Designing a minibinder against a bacterial DUF222 domain-containing protein

We begin with a 67-residue minibinder of four helices, set against a bacterial DUF222 domain-containing protein. All structures and effects on binding here come from computer modelling, with nothing measured.

The target sequence: MFDDELLSMAAYDLKVRQRLLDEGKLTGGYNPEMESVHRRNAARLREIVGEIGWPTISKVGPEASEAAWLIVQHSIGEPELMRASLAMMTAASDDVDPKHIAYLHDRICVFEGRPQRYGTQFDENLRMCPVEDRTEVNRLRRTVGLAEHSDDVILDVHDGSAADDGADRTEYEQWRKKAGWTK

The starting design: SREEIKKRVRSFLKNPEQVEELVYWFNNRPYISPELISVLKEVLSDYVEKNNDKVGPEVASILEKVR

This is the structural model for those sequences.
């Protein structure tokens, strides 16, 4: 059934990720083997969505619905899939976890170079990525069931200034263009 | 800096919901630098040692993954 398949796909992703982490292969950029797993899972998710629509909680159960969300979270080379998935989840908002919608919304914002809404995304140094309105973050988080962030986390938010490590930023920006996140 | 990153990790350890945010971040990075892995090992090991049997399974899980 699709619920068991979604669970197996997400579990395999995390298993491969852990092996690559153990081998020290997740330290130098987006690993090609990890990307291959993400691409295969994205392709299969598209097929499943074509048959049953978005895997909502009522269709596949909460665990498999979360697995579909995780697969999309990891489909970082597939902006069209992420955008379409957010639209489908939003249209079915009473049948998906509202936290999943908030995370996916913000992840798309960050990849597109726009400020996030719910403060769910942090950069490679665990600093909060730029937000739309620092004074509203905790209120908005409460509306989707997320815990508040402390004031010091929100005040530490990234202002968009260049990092000291400009080479990594340039490669990231080039990748975002190639993937179709920015123009 | 390394000390700023350690402070940030500690901020997430203050309650279970914040730990869930750290777990999300860890599981959704396309890559994690060796310096950040080193910081995670240091801060989480210290936290586990100081909090012994009161450590939630999610912190233990991250620590095992970066070991």
């Amino acid at each position: 059934m699709f619920d068991d398949e979604l669970l197996s796909m997400a579990a395999y992703d995390l298993k491969v990720r852990q092996r690559l982490l153990d081998e020290g292969k997740l330290t130098g950029g987006y690993n090609p083997e990890m990307e291959s797993v993400h691409r295969r899972n994205a392709a299969r998710l598209r097929e499943i969505v074509g048959e049953i629509g978005w895997p909502t909680i009522s269709k596949v159960g909460p665990e498999a619905s979360e697995a579909a969300w995780l697969i999309v979270q990891h489909s970082i080379g597939e902006p069209e899939l992420m955008r379409a998935s957010l639209a489908m989840m939003t249209a079915a908002s009473d049948d998906v976890d509202p936290k999943h919608i908030a995370y996916l919304h913000d992840r798309i914002c960050v990849f597109e170079g726009r400020p996030q809404r719910y403060g769910t995304q942090f950069d490679e140094n665990l600093r909060m990525c730029p937000v739309e309105d620092r004074t509203e973050v905790n209120r908005l988080r409460r509306t989707v069931g997320l815990a508040e962030h402390s004031d010091d986390v929100i005040l530490d938010v990234h202002d968009g200034s260049a990092a000291d490590d400009g080479a990594d930023r340039t490669e990231y920006e080039q990748w975002r263009k190639k993937a179709g996140w920015t123009k | 800096s390394r000390e700023e990153i350690k402070k940030r990790v500690r901020s997430f350890l203050k309650n279970p919901e914040q730990v869930e945010e750290l777990v999300y971040w860890f599981n959704n990075r396309p890559y994690i630098s060796p310096e950040l892995i080193s910081v995670l090992k240091e801060v989480l090991s210290d936290y586990v040692e100081k909090n012994n049997d009161k450590v939630g399974p999610e912190v233990a899980s991250i620590l095992e993954k970066v070991r």

The binder's second helix lies at the centre of the interface. Its Glu21 forms a salt bridge with target Arg141, while its Trp25 rests against target Phe122 and Leu126. The first helix also covers these two hydrophobic residues, and the loop after the second helix runs along a target loop around Leu26. Each design below modifies the parent, meaning the best binder so far.

Q: What happens if we change arginine 8 to methionine and phenylalanine 12 to aspartate in the first helix, and leucine 22 to tyrosine in the second?

A: The design is predicted to destabilize the complex greatly, so the parent stays. Met8 loses arginine's salt bridge to target Asp156 and its hydrogen bond to the backbone of target Asn125. Asp12 gives up aromatic contact with target Phe122 and Leu126, bonding instead to target His149 and Ser150. Tyr22 still meets target Leu126. Uncovering the hydrophobic patch may be costly, but no replacement is tested alone.

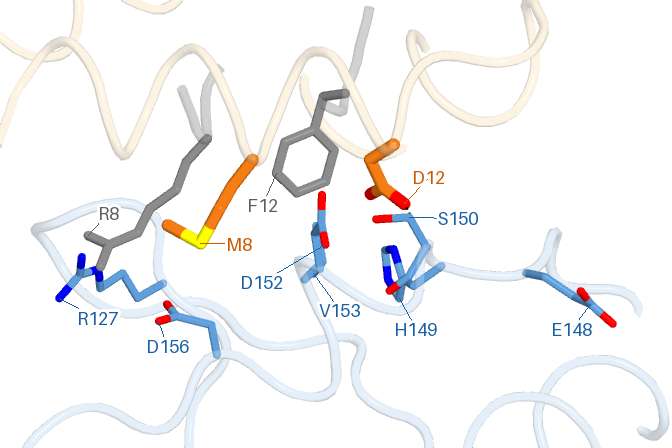
Arginine 8 to methionine and phenylalanine 12 to aspartate near target His149 and Asp156, with old side chains gray, new ones orange and target residues blue. Each close-up shows one of several predicted models, with close polar atoms joined by dashes; the text follows the consensus of the predictions, so the two can differ.

Q: What about leucine 36 to methionine and isoleucine 37 to arginine, both in the third helix?

A: This pair is computed to be favorable, and the design becomes the parent. The old side chains only graze the target. Now Met36 lies against target Asn125, and Arg37 hydrogen-bonds to the backbone of target Leu21. Longer, flexible side chains plausibly span a gap that the branched ones could not.

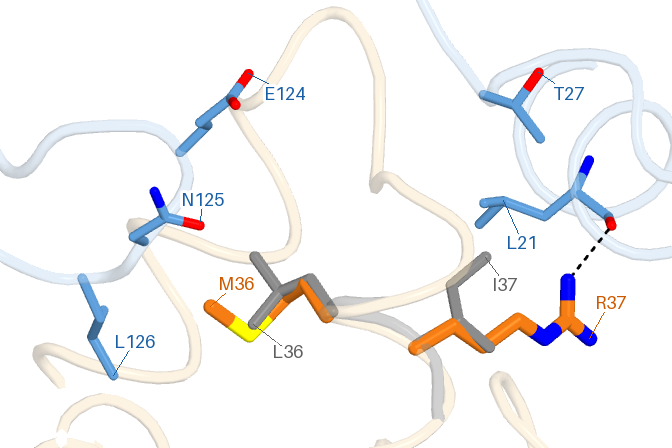
Leucine 36 to methionine and isoleucine 37 to arginine, with target Leu21 and Asn125.

Q: Suppose we now change arginine 8 to methionine and arginine 37 to aspartate?

A: The computed effect is unfavorable, and we keep the parent. Met8 touches target Leu126, Val153 and Asp156 but cannot make arginine's polar bonds. The short Asp37 loses the bond to target Leu21 and finds no lasting partner. Either loss could explain the result.

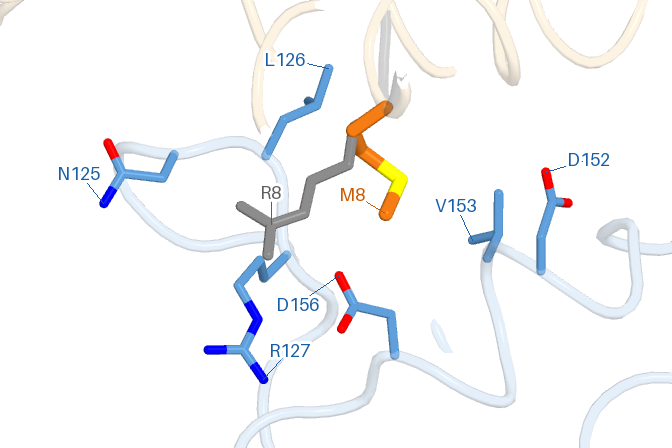
Arginine 8 to methionine, with target Asn125, Leu126 and Asp156.

Q: How does arginine 8 to aspartate fare alongside methionine 36 to phenylalanine and, in the fourth helix, lysine 65 to glutamine?

A: Together they are predicted to destabilize the complex severely, and are dropped. Asp8 loses the backbone bond to target Asn125 and puts a negative charge near target Asp156, which probably repels it. Phe36 spreads across target residues 124 to 126. Gln65 stays against target Gln18, though its backbone hydrogen bond there disappears.

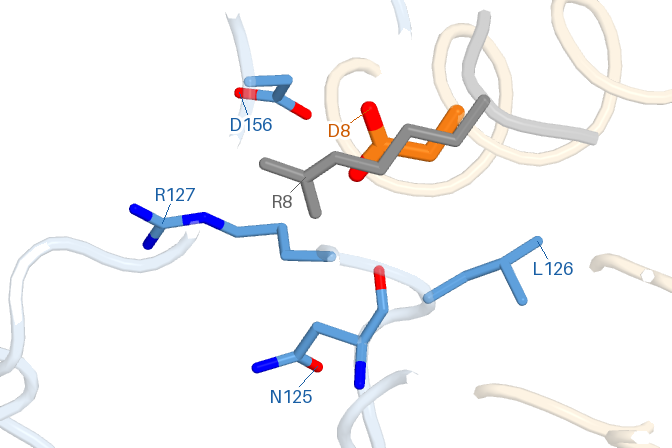
Arginine 8 to aspartate, with target Arg127 and Asp156.

Q: In the second helix and the following loop, what comes of tyrosine 24 to methionine, asparagine 28 to tyrosine and proline 30 to glutamine?

A: Predicted stability is about the same, so the parent remains. Met24 keeps contact with target Trp69 and Tyr103 but loses hydrogen bonds to target Gln73 and Gln121. Tyr28 trades a bond to target His74 for bonds to the target backbone at Thr120 and Phe122. Gln30, like proline, touches target Ile76. Gains and losses may cancel.

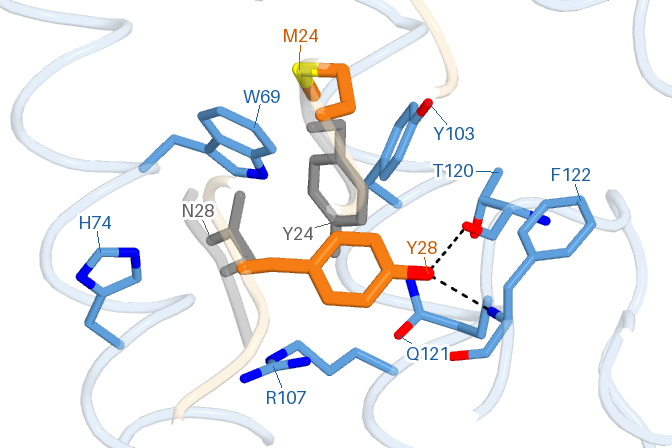
Asparagine 28 to tyrosine and tyrosine 24 to methionine, with target Trp69, His74 and Tyr103.

Q: What do we expect from glutamate 21 to methionine and phenylalanine 26 to tyrosine in the second helix, with isoleucine 32 to serine in the loop?

A: This design is computed to be highly unfavorable and is set aside. Met21 lies against target Ala147 and His149, without the salt bridge to target Arg141 or the hydrogen bond to target Tyr103. Tyr26 adds a bond to target Gln18. Ser32 keeps its backbone pairing with target Leu26 but loses contact with target Leu21. The missing charge pair is a reasonable suspect, although the smaller Ser32 could contribute.

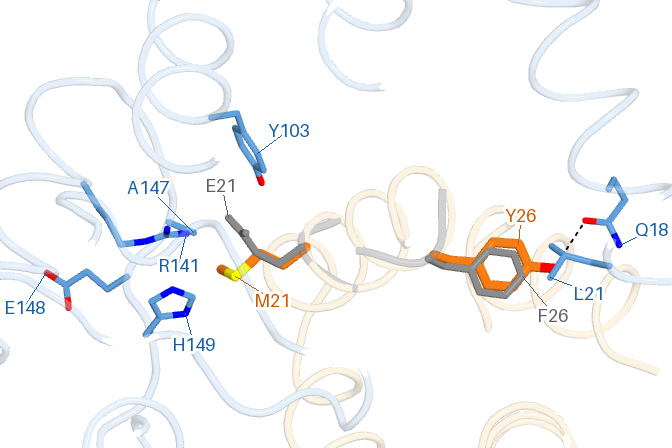
Glutamate 21 to methionine and phenylalanine 26 to tyrosine, with target Gln18, Tyr103 and Arg141.

Q: And tyrosine 24 to glutamine with asparagine 28 to aspartate?

A: The pair is computed to be roughly neutral and is not kept. Gln24 still rests on target Trp69 and Tyr103, without tyrosine's hydrogen bonds. Asp28 retains the bond to target His74 and adds one to target Gln73. Binder Glu21 also loses its bond to target Tyr103, suggesting that this bond is dispensable.

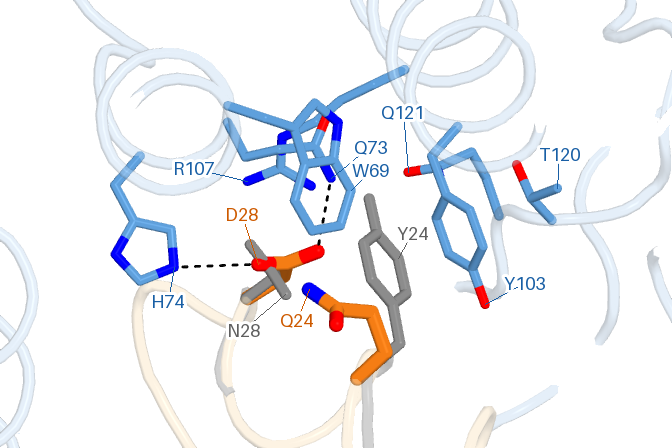
Tyrosine 24 to glutamine and asparagine 28 to aspartate, with target Trp69, Gln73 and His74.

Q: What follows from phenylalanine 26 to leucine, plus arginine 29 to glutamine and tyrosine 31 to methionine in the loop?

A: The prediction hardly moves, and the parent stands. Leu26 loses contact with target Leu21, while Gln29 and Met31 both let go of target Glu124. The backbones of binder residues 26 and 29 still bond to target Arg17, which may be why their side chains can vary.

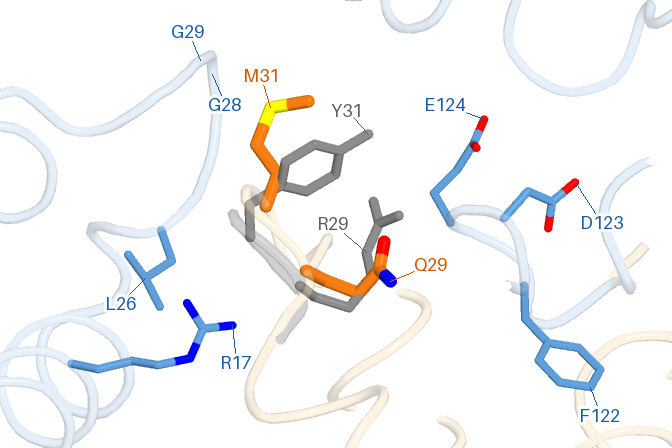
Tyrosine 31 to methionine and arginine 29 to glutamine, with target Arg17, Leu26 and Glu124.

Q: What if tyrosine 24 to glutamine is paired with lysine 65 to arginine?

A: Computed stability is essentially unchanged, so neither is adopted. Gln24 again sits against target Trp69 and Tyr103. Arg65 adds a hydrogen bond to target Gln18 but brings its positive charge near target Arg17, perhaps offsetting the gain.

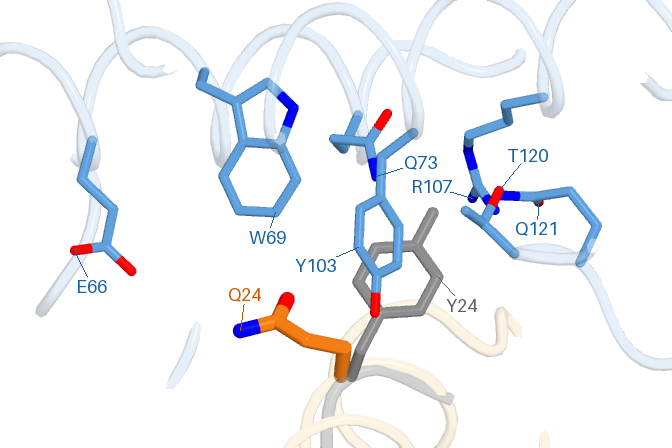
Tyrosine 24 to glutamine, with target Trp69, Gln73 and Tyr103.

Q: How about lysine 14 to aspartate in the first helix, with tyrosine 24 to histidine?

A: The predicted effect is about neutral, leaving the parent in place. Asp14 loses lysine's salt bridge to target Asp152, and His24 keeps only the contacts with target Trp69 and Tyr103. Apparently not every salt bridge matters much.

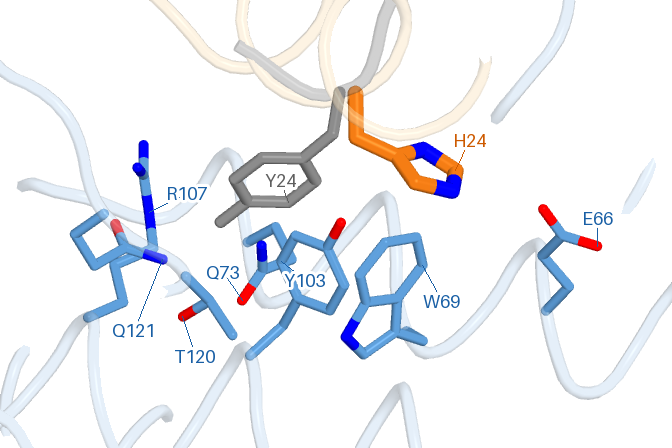
Tyrosine 24 to histidine, with target Trp69 and Tyr103.

Q: What happens with glutamine 18 to leucine and tyrosine 24 to glutamine in the second helix, and lysine 41 to valine in the third?

A: The design is predicted to stabilize the complex, and all three replacements pass into the new parent. Leu18 exchanges hydrogen bonds to target Glu148 and His149 for nonpolar contact with target Ala147 and His149. Gln24 again meets only target Trp69 and Tyr103, and binder position 41 has no consistent target contact with either side chain. Since earlier designs with Gln24 are neutral, Leu18 is the likeliest contributor, but an indirect effect of Val41 cannot be excluded.

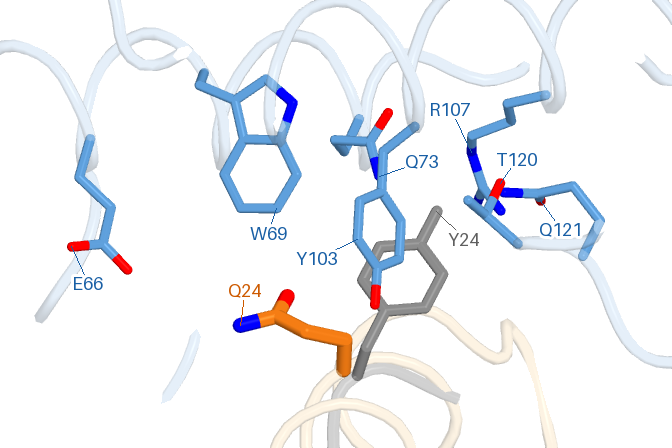
Tyrosine 24 to glutamine, with target Trp69, Tyr103 and Gln121.

Q: Where do serine 11 to asparagine in the first helix, and asparagine 27 to isoleucine and asparagine 28 to aspartate in the second, take us?

A: They leave predicted stability about level and are not retained. Asn11 makes fuller contact with target Val153, Ile27 reaches target Leu14, and Asp28 adds a bond to target Gln73. Meanwhile binder Tyr31 loses its hold on target Gly28 and Glu124, which may balance these additions.

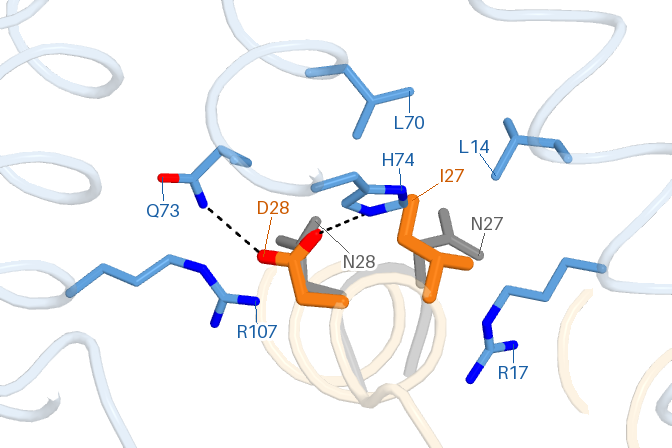
Asparagine 28 to aspartate and asparagine 27 to isoleucine, with target Leu14, Gln73 and His74.

Q: Suppose we change glutamate 21 to threonine and tryptophan 25 to valine in the second helix, and proline 30 to serine in the loop?

A: The result is computed to be strongly unfavorable, and we stay with the parent. Thr21 touches target Phe122 but loses the salt bridge to target Arg141. The small Val25 keeps contact with target Phe122 while giving up target Leu126 and the bond to the backbone of target Asp123. Ser30, like proline in this parent, only brushes the target. Binder Val9 and Leu22 also come away from target Leu126, so both the lost charge pair and the thinner hydrophobic cover may contribute.

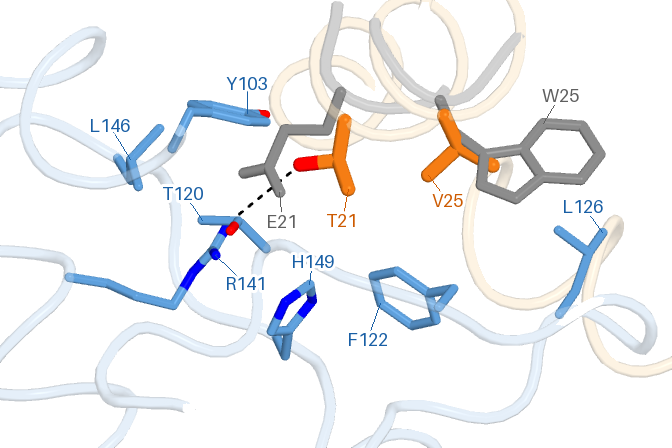
Glutamate 21 to threonine and tryptophan 25 to valine, with target Phe122, Leu126 and Arg141.

Q: What of asparagine 27 to isoleucine with valine 55 to lysine, in a later loop?

A: No appreciable change is computed, and the parent holds. Ile27 keeps its backbone bond to target His74, adds one to target Arg17 and meets target Leu14. Binder position 55 has no regular target partner before or after. The contacts do not explain why the additions bring no benefit.

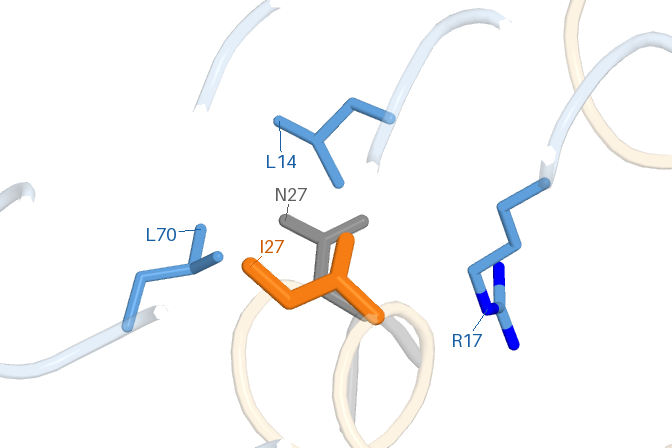
Asparagine 27 to isoleucine, with target Leu14 and Arg17.

Q: In the first helix, how do isoleucine 5 to leucine and arginine 8 to asparagine fare?

A: They are predicted to be about neutral and are not adopted. Leu5 meets target Asn125, as isoleucine does. Asn8 loses the salt bridge to target Asp156 and the like charge near target Arg127, but keeps the bond to the backbone of target Asn125. Met8 and Asp8 both lack that bond and appear only in unfavorable designs, so it may matter more than the salt bridge.

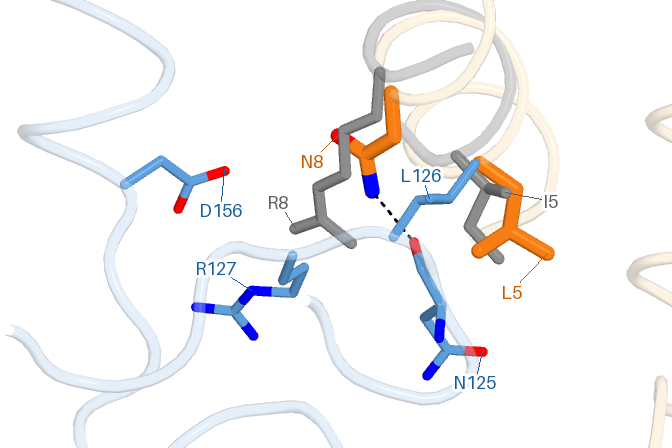
Arginine 8 to asparagine and isoleucine 5 to leucine, with target Asn125, Leu126 and Asp156.

The best design carries glutamine 18 to leucine, tyrosine 24 to glutamine, leucine 36 to methionine, isoleucine 37 to arginine and lysine 41 to valine. It is predicted to form a more stable complex than the start, and its interface is modelled with confidence.

The final design: SREEIKKRVRSFLKNPELVEELVQWFNNRPYISPEMRSVLVEVLSDYVEKNNDKVGPEVASILEKVR

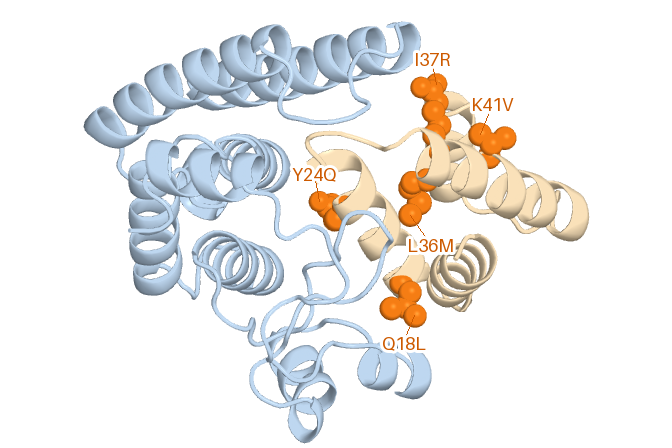
The whole final complex, with the target pale blue, the binder pale orange and side chains that differ from the start as orange spheres.

Because every replacement comes with others, what this target wants at any one position is an inference. The predictions favor large aromatic side chains at binder positions 12 and 25 over target Phe122 and Leu126, glutamate at 21 facing target Arg141, and arginine or asparagine at 8 to bond to the backbone of target Asn125. They also favor designs with leucine at 18 against target Ala147 and His149, and with long side chains, methionine and arginine, at 36 and 37. Binder positions 24 and 28 accept several kinds of side chain. The designs computed to be unfavorable suggest avoiding aspartate at 8, 12 or 37, methionine at 8, an uncharged residue at 21 and a small one at 25.